Shaping a minibinder against Cas8c from Lachnospiraceae

The starting design is a 94-residue minibinder that lays two helices and its N-terminal loop against the target, the subtype I-c/dvulg CRISPR-associated protein Cas8c/Csd1 from Lachnospiraceae, or possibly one domain of it. Every structure and outcome here comes from computation, with nothing measured at the bench.

Target sequence: MSLNEESRNRDYLYGRLLAMADRIEYRTFDRDEDGKRVTNAKRYMNAFAQHPYQTWKVLEERIQPYLQKLDIKERNSYNKTLDEIYELFDEKEFTNNDRLEGLYLLGYHSQSYELKYRPKKAEEEKE

Starting binder: GLEELRIENEEDLEELREDFKEFLRNLRQMFREFVRENPGRGSEKYRRKIREYKEILKQVKEELKKAFGDEIPEDIEELLEEIEEEIEEVEEQL

Structure prediction before any mutation:
């Protein structure tokens, strides 16, 4: 799913935040864990959809130790992306704790898709 | 196609399939909850939400075609059809 990096829709942006939290924690897992571990993002996914602002405050705190485990290049990249997402939020919409709807899923899967399956174009253009 | 993505083996391909299925299952659940909480009122706000779900599904179909071409997994196609039918049924009641 192609990421819309310019969307200012609250639900879409919260979806992007959840995908970032999931990825940051997942990237610290040992390769042999075969995906049996469940990230905090996955554990709180339902609560996040119901109460996004309140749940994000918990998740933001929970991901900090995982960020510190990553090498500095990867950590800076994730922090940059997080900052870009925050800059797209209207403050009033960021604190809007109302239930998320369908665009949240699109934001989540689009951001997750970008992180997991980065377009080969950048790598192929190395020549 | 798949060559435009970082998908180089069967394990990556299976993960991509599961990601799409997870998306569709979550979308269907969210749509069903929306309908349950808004029983049949034909407000413009309600109709706009129905159109939003249809647009999301249309975008997913486009992404599936980009990823799998004419070889979209059968279980994904069945799930798509089920969701389309559910949305159409609700829309017909407006």
């Amino acid at each position: 799913m192609s990421l819309n990096e310019e969307s200012r829709n609250r639900d879409y942006l919260y979806g992007r935040l959840l995908a970032m939290a999931d990825r940051i924690e997942y990237r610290t897992f040992d390769r042999d864990e075969d995906g049996k571990r469940v990230t905090n993002a996955k554990r709180y996914m339902n609560a996040f959809a119901q109460h996004p602002y309140q749940t994000w405050k918990v998740l933001e705190e929970r991901i900090q130790p995982y960020l510190q485990k990553l090498d500095i290049k990867e950590r800076n990249s994730y922090n940059k992306t997080l900052d870009e997402i925050y800059e797209l939020f209207d403050e009033k919409e960021f604190t809007n704790n109302d239930r998320l709807e369908g665009l949240y899923l699109l934001g989540y899967h689009s951001q997750s898709y970008e992180l997991k399956y980065r377009p080969k174009k950048a790598e192929e253009e190395k020549e | 196609g798949l060559e435009e993505l970082r998908i180089e083996n069967e394990e990556d391909l299976e993960e991509l399939r599961e990601d799409f299925k997870e998306f569709l299952r979550n979308l269907r659940q969210m749509f069903r909850e929306f309908v349950r909480e808004n029983p049949g009122r034909g407000s413009e706000k309600y109709r706009r939400k129905i159109r939003e779900y249809k647009e999301i599904l249309k975008q997913v179909k486009e992404e599936l075609k980009k990823a799998f071409g004419d070889e979209i997994p059968e279980d994904i196609e069945e799930l798509l059809e089920e969701i389309e039918e559910e949305i159409e049924e609700v829309e017909e009641q407006l």

The binder's first helix runs along the target from Tyr117 to Arg99, with Phe23 near the middle against the target's Met1, Leu105, Leu106 and His109. Its second helix meets the target around Glu101 to Leu103 and at the N-terminus. Each design alters the parent sequence, meaning the best binder so far.

Does L16A reduce the binder's predicted affinity? Yes, affinity seems to decrease. Leu16, in the first helix, lies against the target's Tyr113 and Tyr117 and makes a backbone hydrogen bond to the latter. Alanine keeps only the packing with Tyr117. The binder's Ile7 and Asp12 move in on the tyrosines as Leu5 leaves Tyr113, apparently without making up the loss here.

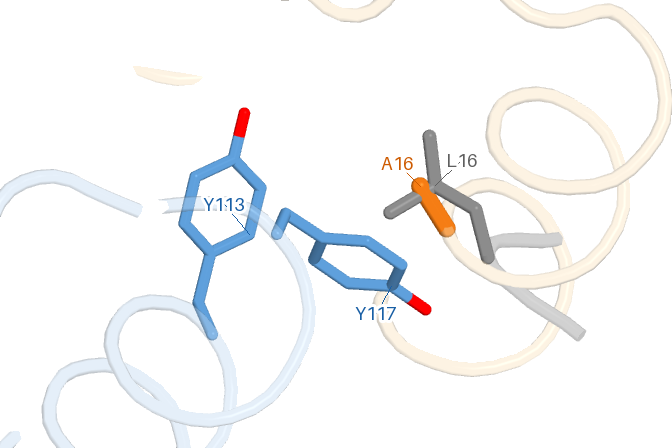
L16A beside the target's Tyr113 and Tyr117, with the old side chain gray, the new one orange and target residues blue. Only one of the repeated predictions is pictured each time, with dashes for its possible hydrogen bonds; the text counts only contacts that most of the models share.

Does the design with E4A, L5Q and E63I improve on the parent sequence? No, predicted binding declines sharply. In the binder's loop, position 4 loses a faint contact and position 5 leaves the target's Tyr113 and Tyr117. In the second helix, isoleucine cannot make Glu63's hydrogen bonds to the target's Ser2. The pose shifts, and the binder's Phe20 and Phe23 leave the target's Met1, though no single change can be blamed.

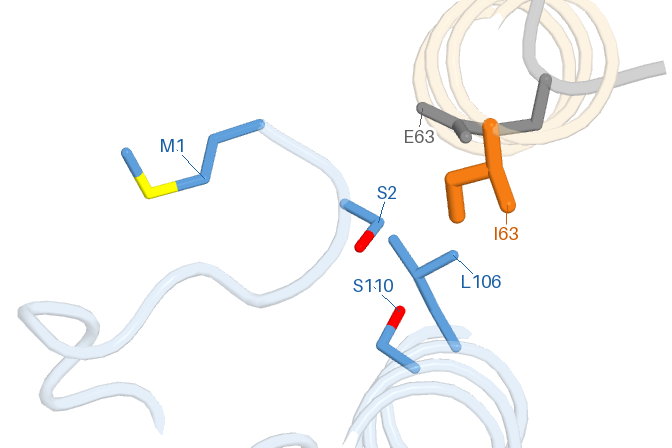
E63I with the target's Met1, Ser2, Leu106 and Ser110.

Should F23Y be considered a gain-of-binding variant? No, it is predicted to lose a great deal of binding. Phe23 nestles among the target's Met1, Leu105, Leu106 and His109, whereas the tyrosine version cannot be placed with confidence. The added hydroxyl is probably unwelcome in these largely nonpolar surroundings.

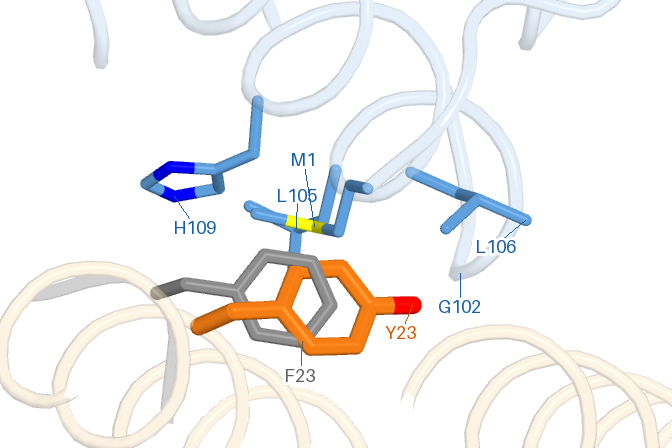
F23Y among the target's Met1, Gly102, Leu105, Leu106 and His109.

Does binding rise after L5I, E22L and E63Q? No, it is predicted to fall. Ile5 lets go of the target's two tyrosines, and Leu22, in the first helix, gives up glutamate's contact with the target's His109. Gln63 stays against the target's Met1, hydrogen bonding to its backbone instead of Ser2. Any of these could contribute.

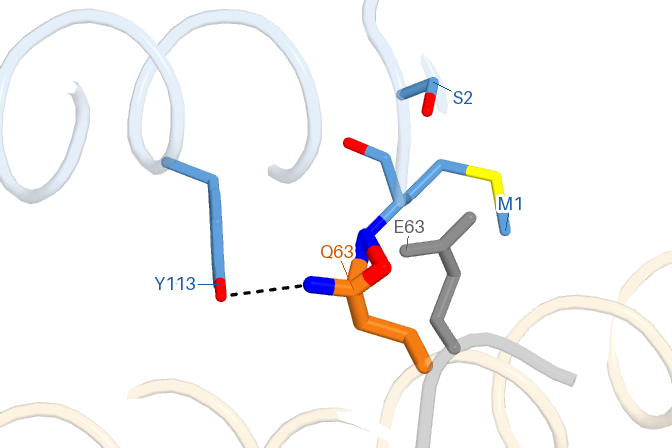
E63Q with the target's Met1, Ser2 and Tyr113.

Does R6K weaken or strengthen the binder's grip? It weakens the predicted grip. Arg6, in the loop, rests against the target's Tyr117 and Arg118, while lysine finds no lasting partner. Both are positive, so charge alone does not seem to hold this stretch in place.

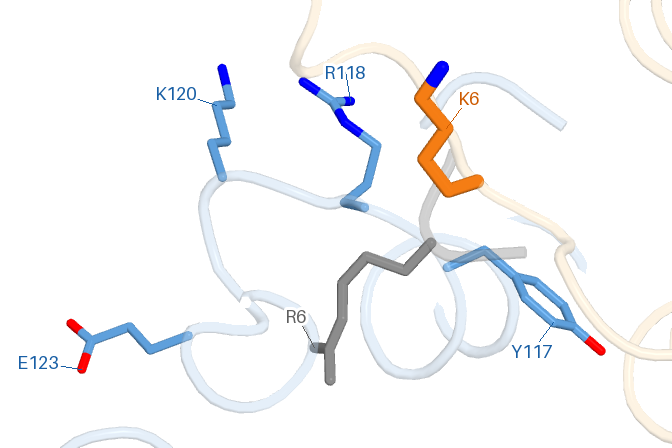
R6K near the target's Tyr117, Arg118, Lys120 and Glu123.

Do E4M and Y53Q reduce affinity? No, predicted affinity seems steady. Met4, like the glutamate before it, only grazes the target around Pro119. Gln53, in the second helix, loses tyrosine's contact with the target's Gly102, but the binder's Met30 and Glu52 now reach that glycine, perhaps offsetting this and the lost packing at the target's Glu101 and Leu103. Neither change is kept.

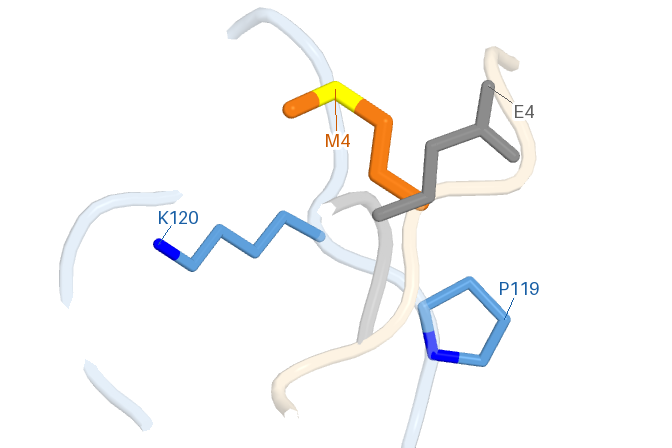
E4M near the target's Pro119 and Lys120.

Compared with the parent sequence, does E37R improve binding? Yes, predicted binding improves. Glu37, late in the first helix, forms a salt bridge with the target's Arg99. Arginine lies along Arg99 despite their like charges and pairs with the target's Glu101, displacing the binder's Lys49 from that salt bridge. The binder's Tyr53 also gains a hydrogen bond to Glu101, and this network probably outweighs the repulsion. E37R joins the parent sequence.

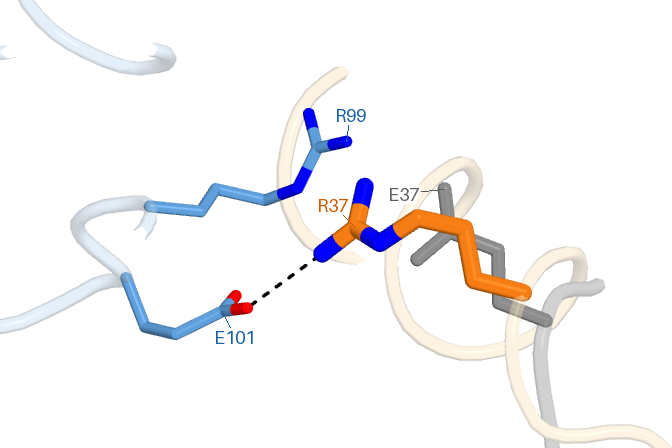
E37R with the target's Arg99 and Glu101.

Do R6L, D19K and L27M make a gain-of-binding variant? No, the predicted loss is large. Position 6 loses the backbone hydrogen bond it now makes with the target's Tyr117. In the first helix, Lys19 forfeits aspartate's salt bridge to the target's Lys116 and hydrogen bond to Tyr117, and the binder's Leu16 also leaves Tyr117. Met27 keeps leucine's contact with the target's Leu105. Reversing the charge opposite Lys116 is a plausible cause, but it is not tested alone.

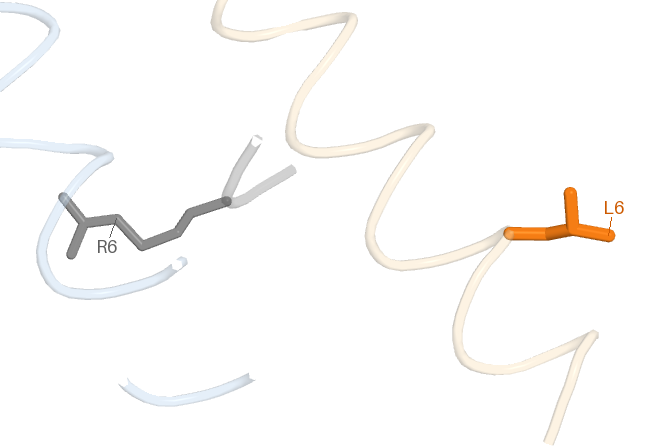
R6L, with the old binder laid onto the new pose and no target residue close enough to draw.

Does binding rise after E4F, E15K and K66E? No, it stays flat in the model. Phe4 gives up the salt bridge that Glu4 now makes with the target's Lys120, and Lys15, in the first helix, gives up one with Lys116. Position 66 stops brushing the target's Ser2, while the binder's Val60 reaches Met1. These outlying salt bridges seem to add little, and the parent sequence stands.

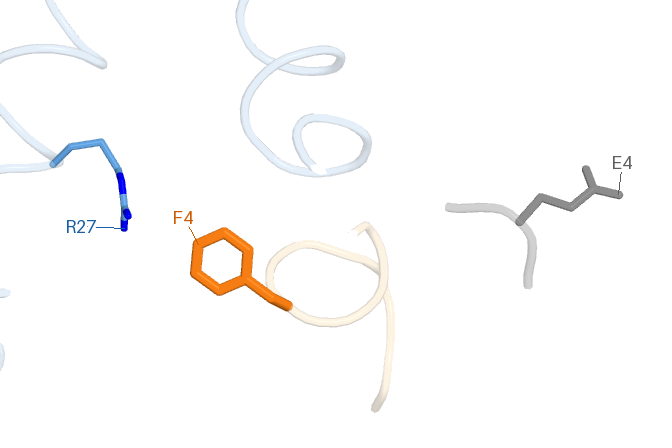
E4F and the target's Arg27, with the old binder laid onto the new pose.

Does K49Q weaken or strengthen the grip? Neither, the predicted grip is essentially unchanged. Lysine and glutamine both rest against the target's Glu101 from the second helix. With the binder's Arg37 supplying the salt bridge, a charge here appears unnecessary. The change is not adopted.

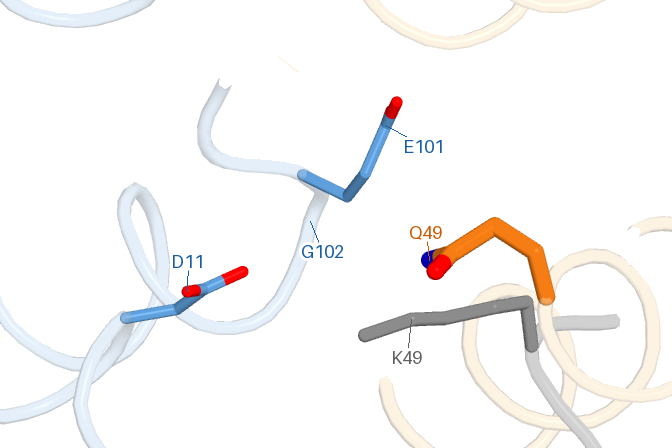
K49Q with the target's Asp11, Glu101 and Gly102.

Do N26L and L27W reduce affinity? Yes, predicted affinity decreases. Both first-helix positions face the target's Leu105. Leu26 keeps that contact, but Trp27 only skims it. Tryptophan may be too bulky to settle there, although losing the polar asparagine could also matter.

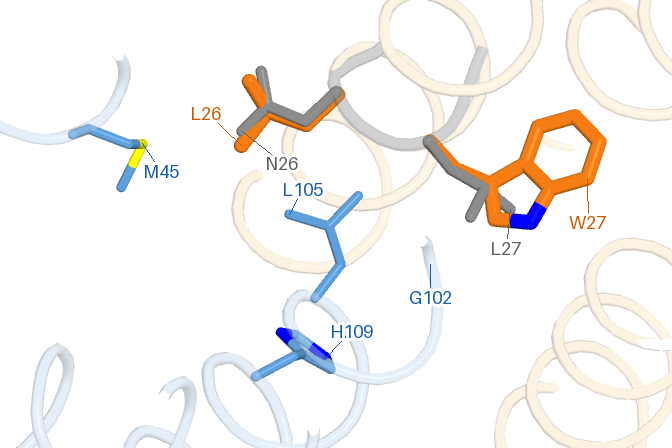
N26L and L27W with the target's Met45, Gly102, Leu105 and His109.

Is the design with F23K, L27S and K66Q an improvement on the parent sequence? No, modelled binding declines steeply. Of phenylalanine's partners on the target, Lys23 keeps only His109, and Ser27 hardly reaches Leu105. Gln66 trades a faint touch on the target's Ser2 for a hydrogen bond to Arg118. Putting charged and polar groups against the nonpolar center is the likely cost.

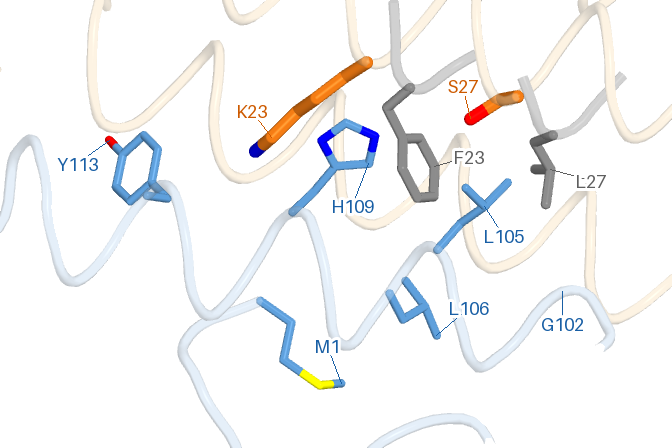
F23K and L27S with the target's Met1, Leu105, Leu106, His109 and Tyr113.

Do R6V, F23L and E63D count as a gain-of-binding variant? No, the predicted effect is neutral. Val6 loses the backbone bond to the target's Tyr117, and Asp63 only brushes Ser2, where glutamate made a hydrogen bond. Leu23 holds the target's Leu105 and His109 but not Met1 or Leu106. The binder's Ile56 takes up Leu106, and its Asp12 reaches Tyr117. A smaller nonpolar residue thus seems tolerable at position 23, at least in this combination, which is not kept.

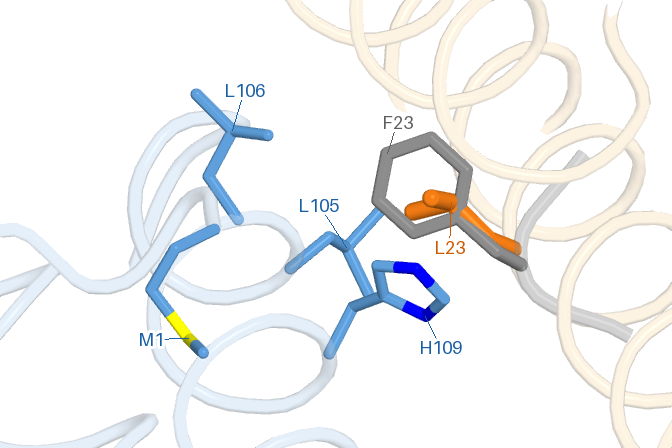
F23L with the target's Met1, Leu105, Leu106 and His109.

Does binding rise after L5M and R37Y? No, it falls in the prediction. Met5 keeps the target's Tyr113 but loses Tyr117. Uncharged Tyr37 cannot make arginine's salt bridge to the target's Glu101, and the hydrogen bond from the binder's Tyr53 goes too. Undoing that network is a likely contributor.

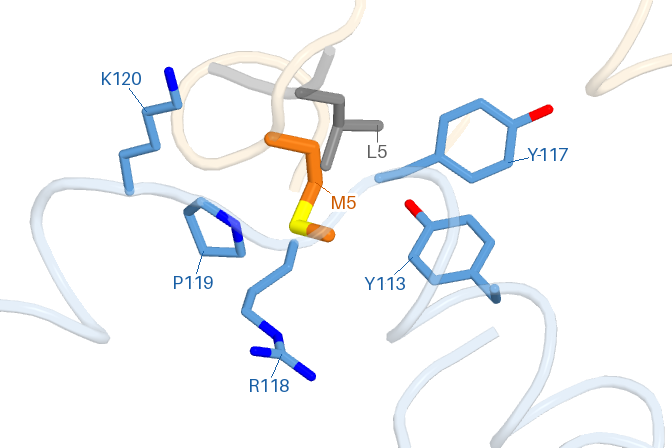
L5M near the target's Tyr113, Tyr117, Arg118, Pro119 and Lys120.

Do E15N and L16A weaken or strengthen the grip? Neither, the modelled grip is about the same. Asn15 exchanges the salt bridge to the target's Lys116 for packing against Tyr117, which the binder's Asp12 also reaches. Ala16 loses Tyr113 but this time keeps its backbone bond to Tyr117. The earlier cost of L16A therefore seems to depend on context. The parent sequence stays as it is.

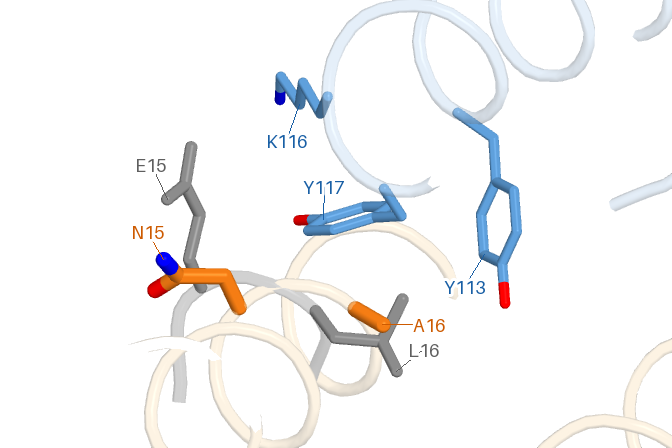
E15N and L16A with the target's Tyr113, Lys116 and Tyr117.

Do E4K and R37K reduce affinity? Yes, affinity is expected to drop. Lys4 loses the salt bridge to the target's Lys120. Lys37 remains near the positive Arg99 of the target without pairing with Glu101, which returns to the binder's Lys49 and loses the hydrogen bond from Tyr53. Arginine's reach and flat, branched tip may matter as much as its charge, though two changes are mixed here.

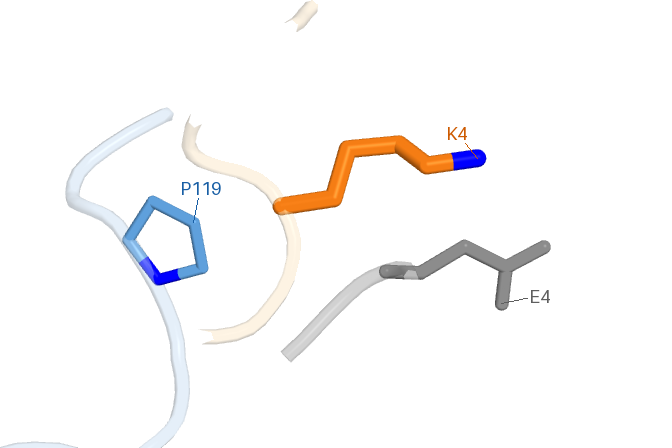
E4K and the target's Pro119, with the old binder laid onto the new pose.

Against the parent sequence, do F23S, R37Q and K49R improve binding? No, predicted binding is far poorer. The complex cannot be modelled reliably, so the new contacts are unknown. Serine removes the ring that faces the target's Leu105 and Leu106, and glutamine removes the charge paired with Glu101. Both are plausible causes, and the part played by the binder's Arg49 is unclear.

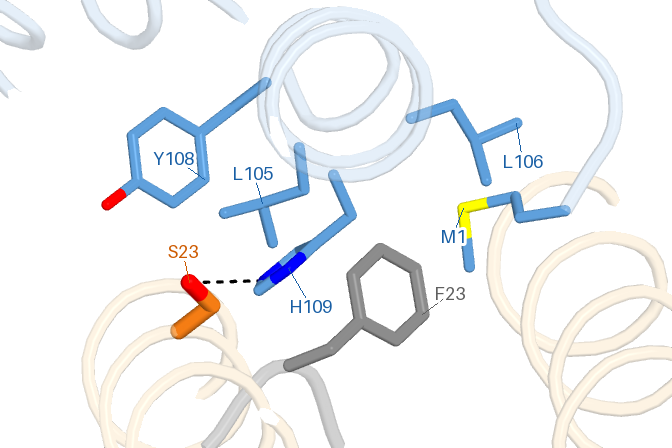
F23S with the target's Met1, Leu105, Leu106, Tyr108 and His109.

Do M30F and E63D make a gain-of-binding variant? Yes, a gain is predicted. Phe30, in the first helix, keeps methionine's contacts with the target's Glu101, Tyr104 and Leu105 and adds the target's Ala49. Asp63 stays against the target's Met1 but leaves Ser2. Fuller packing by the ring is an appealing explanation, although neither change is tested alone. Both enter the parent sequence.

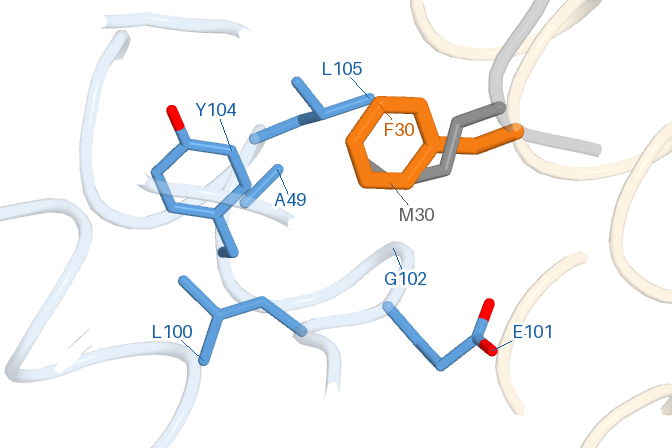
M30F with the target's Ala49, Glu101, Tyr104 and Leu105.

Does binding rise after L5E, N26Q and L57A? Yes, it rises in the model. The longer Gln26 keeps asparagine's contact with the target's Leu105 and adds a hydrogen bond to His109. Glu5 lets go of the target's Tyr113, and position 57, in the second helix, has no lasting target contact either way. The binder's Tyr53 also settles against the target's Glu101. The new hydrogen bond may help, but credit belongs to the set, which is kept whole.

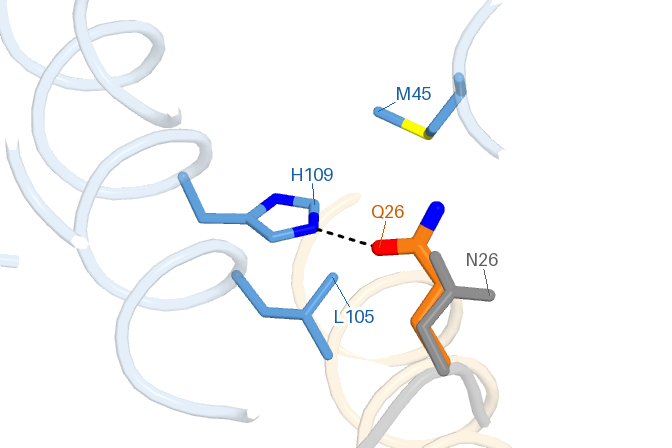
N26Q with the target's Met45, Leu105 and His109.

This last design is the best overall. It carries L5E, N26Q, M30F, E37R, L57A and E63D, has a confidently modelled interface, and is predicted to bind far better than the start.

Final binder: GLEEERIENEEDLEELREDFKEFLRQLRQFFREFVRRNPGRGSEKYRRKIREYKEIAKQVKEDLKKAFGDEIPEDIEELLEEIEEEIEEVEEQL

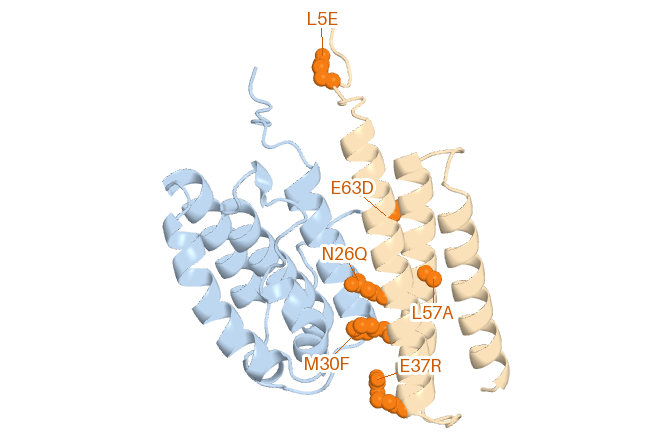
The final complex, with the target pale blue, the binder pale orange and side chains that differ from the start as orange spheres.

So what does this target want from a binder? The predictions favor a nonpolar face along the first helix, centered on the target's Leu105, with phenylalanine at binder positions 23 and 30 and a medium-sized side chain such as leucine at 27. Leucine can serve at 23, but designs with tyrosine, lysine or serine there fare very badly, and tryptophan or serine at 27 appears only in poorer designs.

Around that face, the predictions favor well-matched polar groups. Binder position 37 does best as arginine, joining Tyr53 at the target's Glu101, and tyrosine, lysine and glutamine look like substitutes to avoid. Gln26 reaches the target's His109, while the binder's Asp19 and Leu16 hold Lys116 and Tyr117, so a positive charge at 19 looks risky. Binder positions 4, 15, 49 and 66 seem more forgiving, and the final interface does without the N-terminal loop.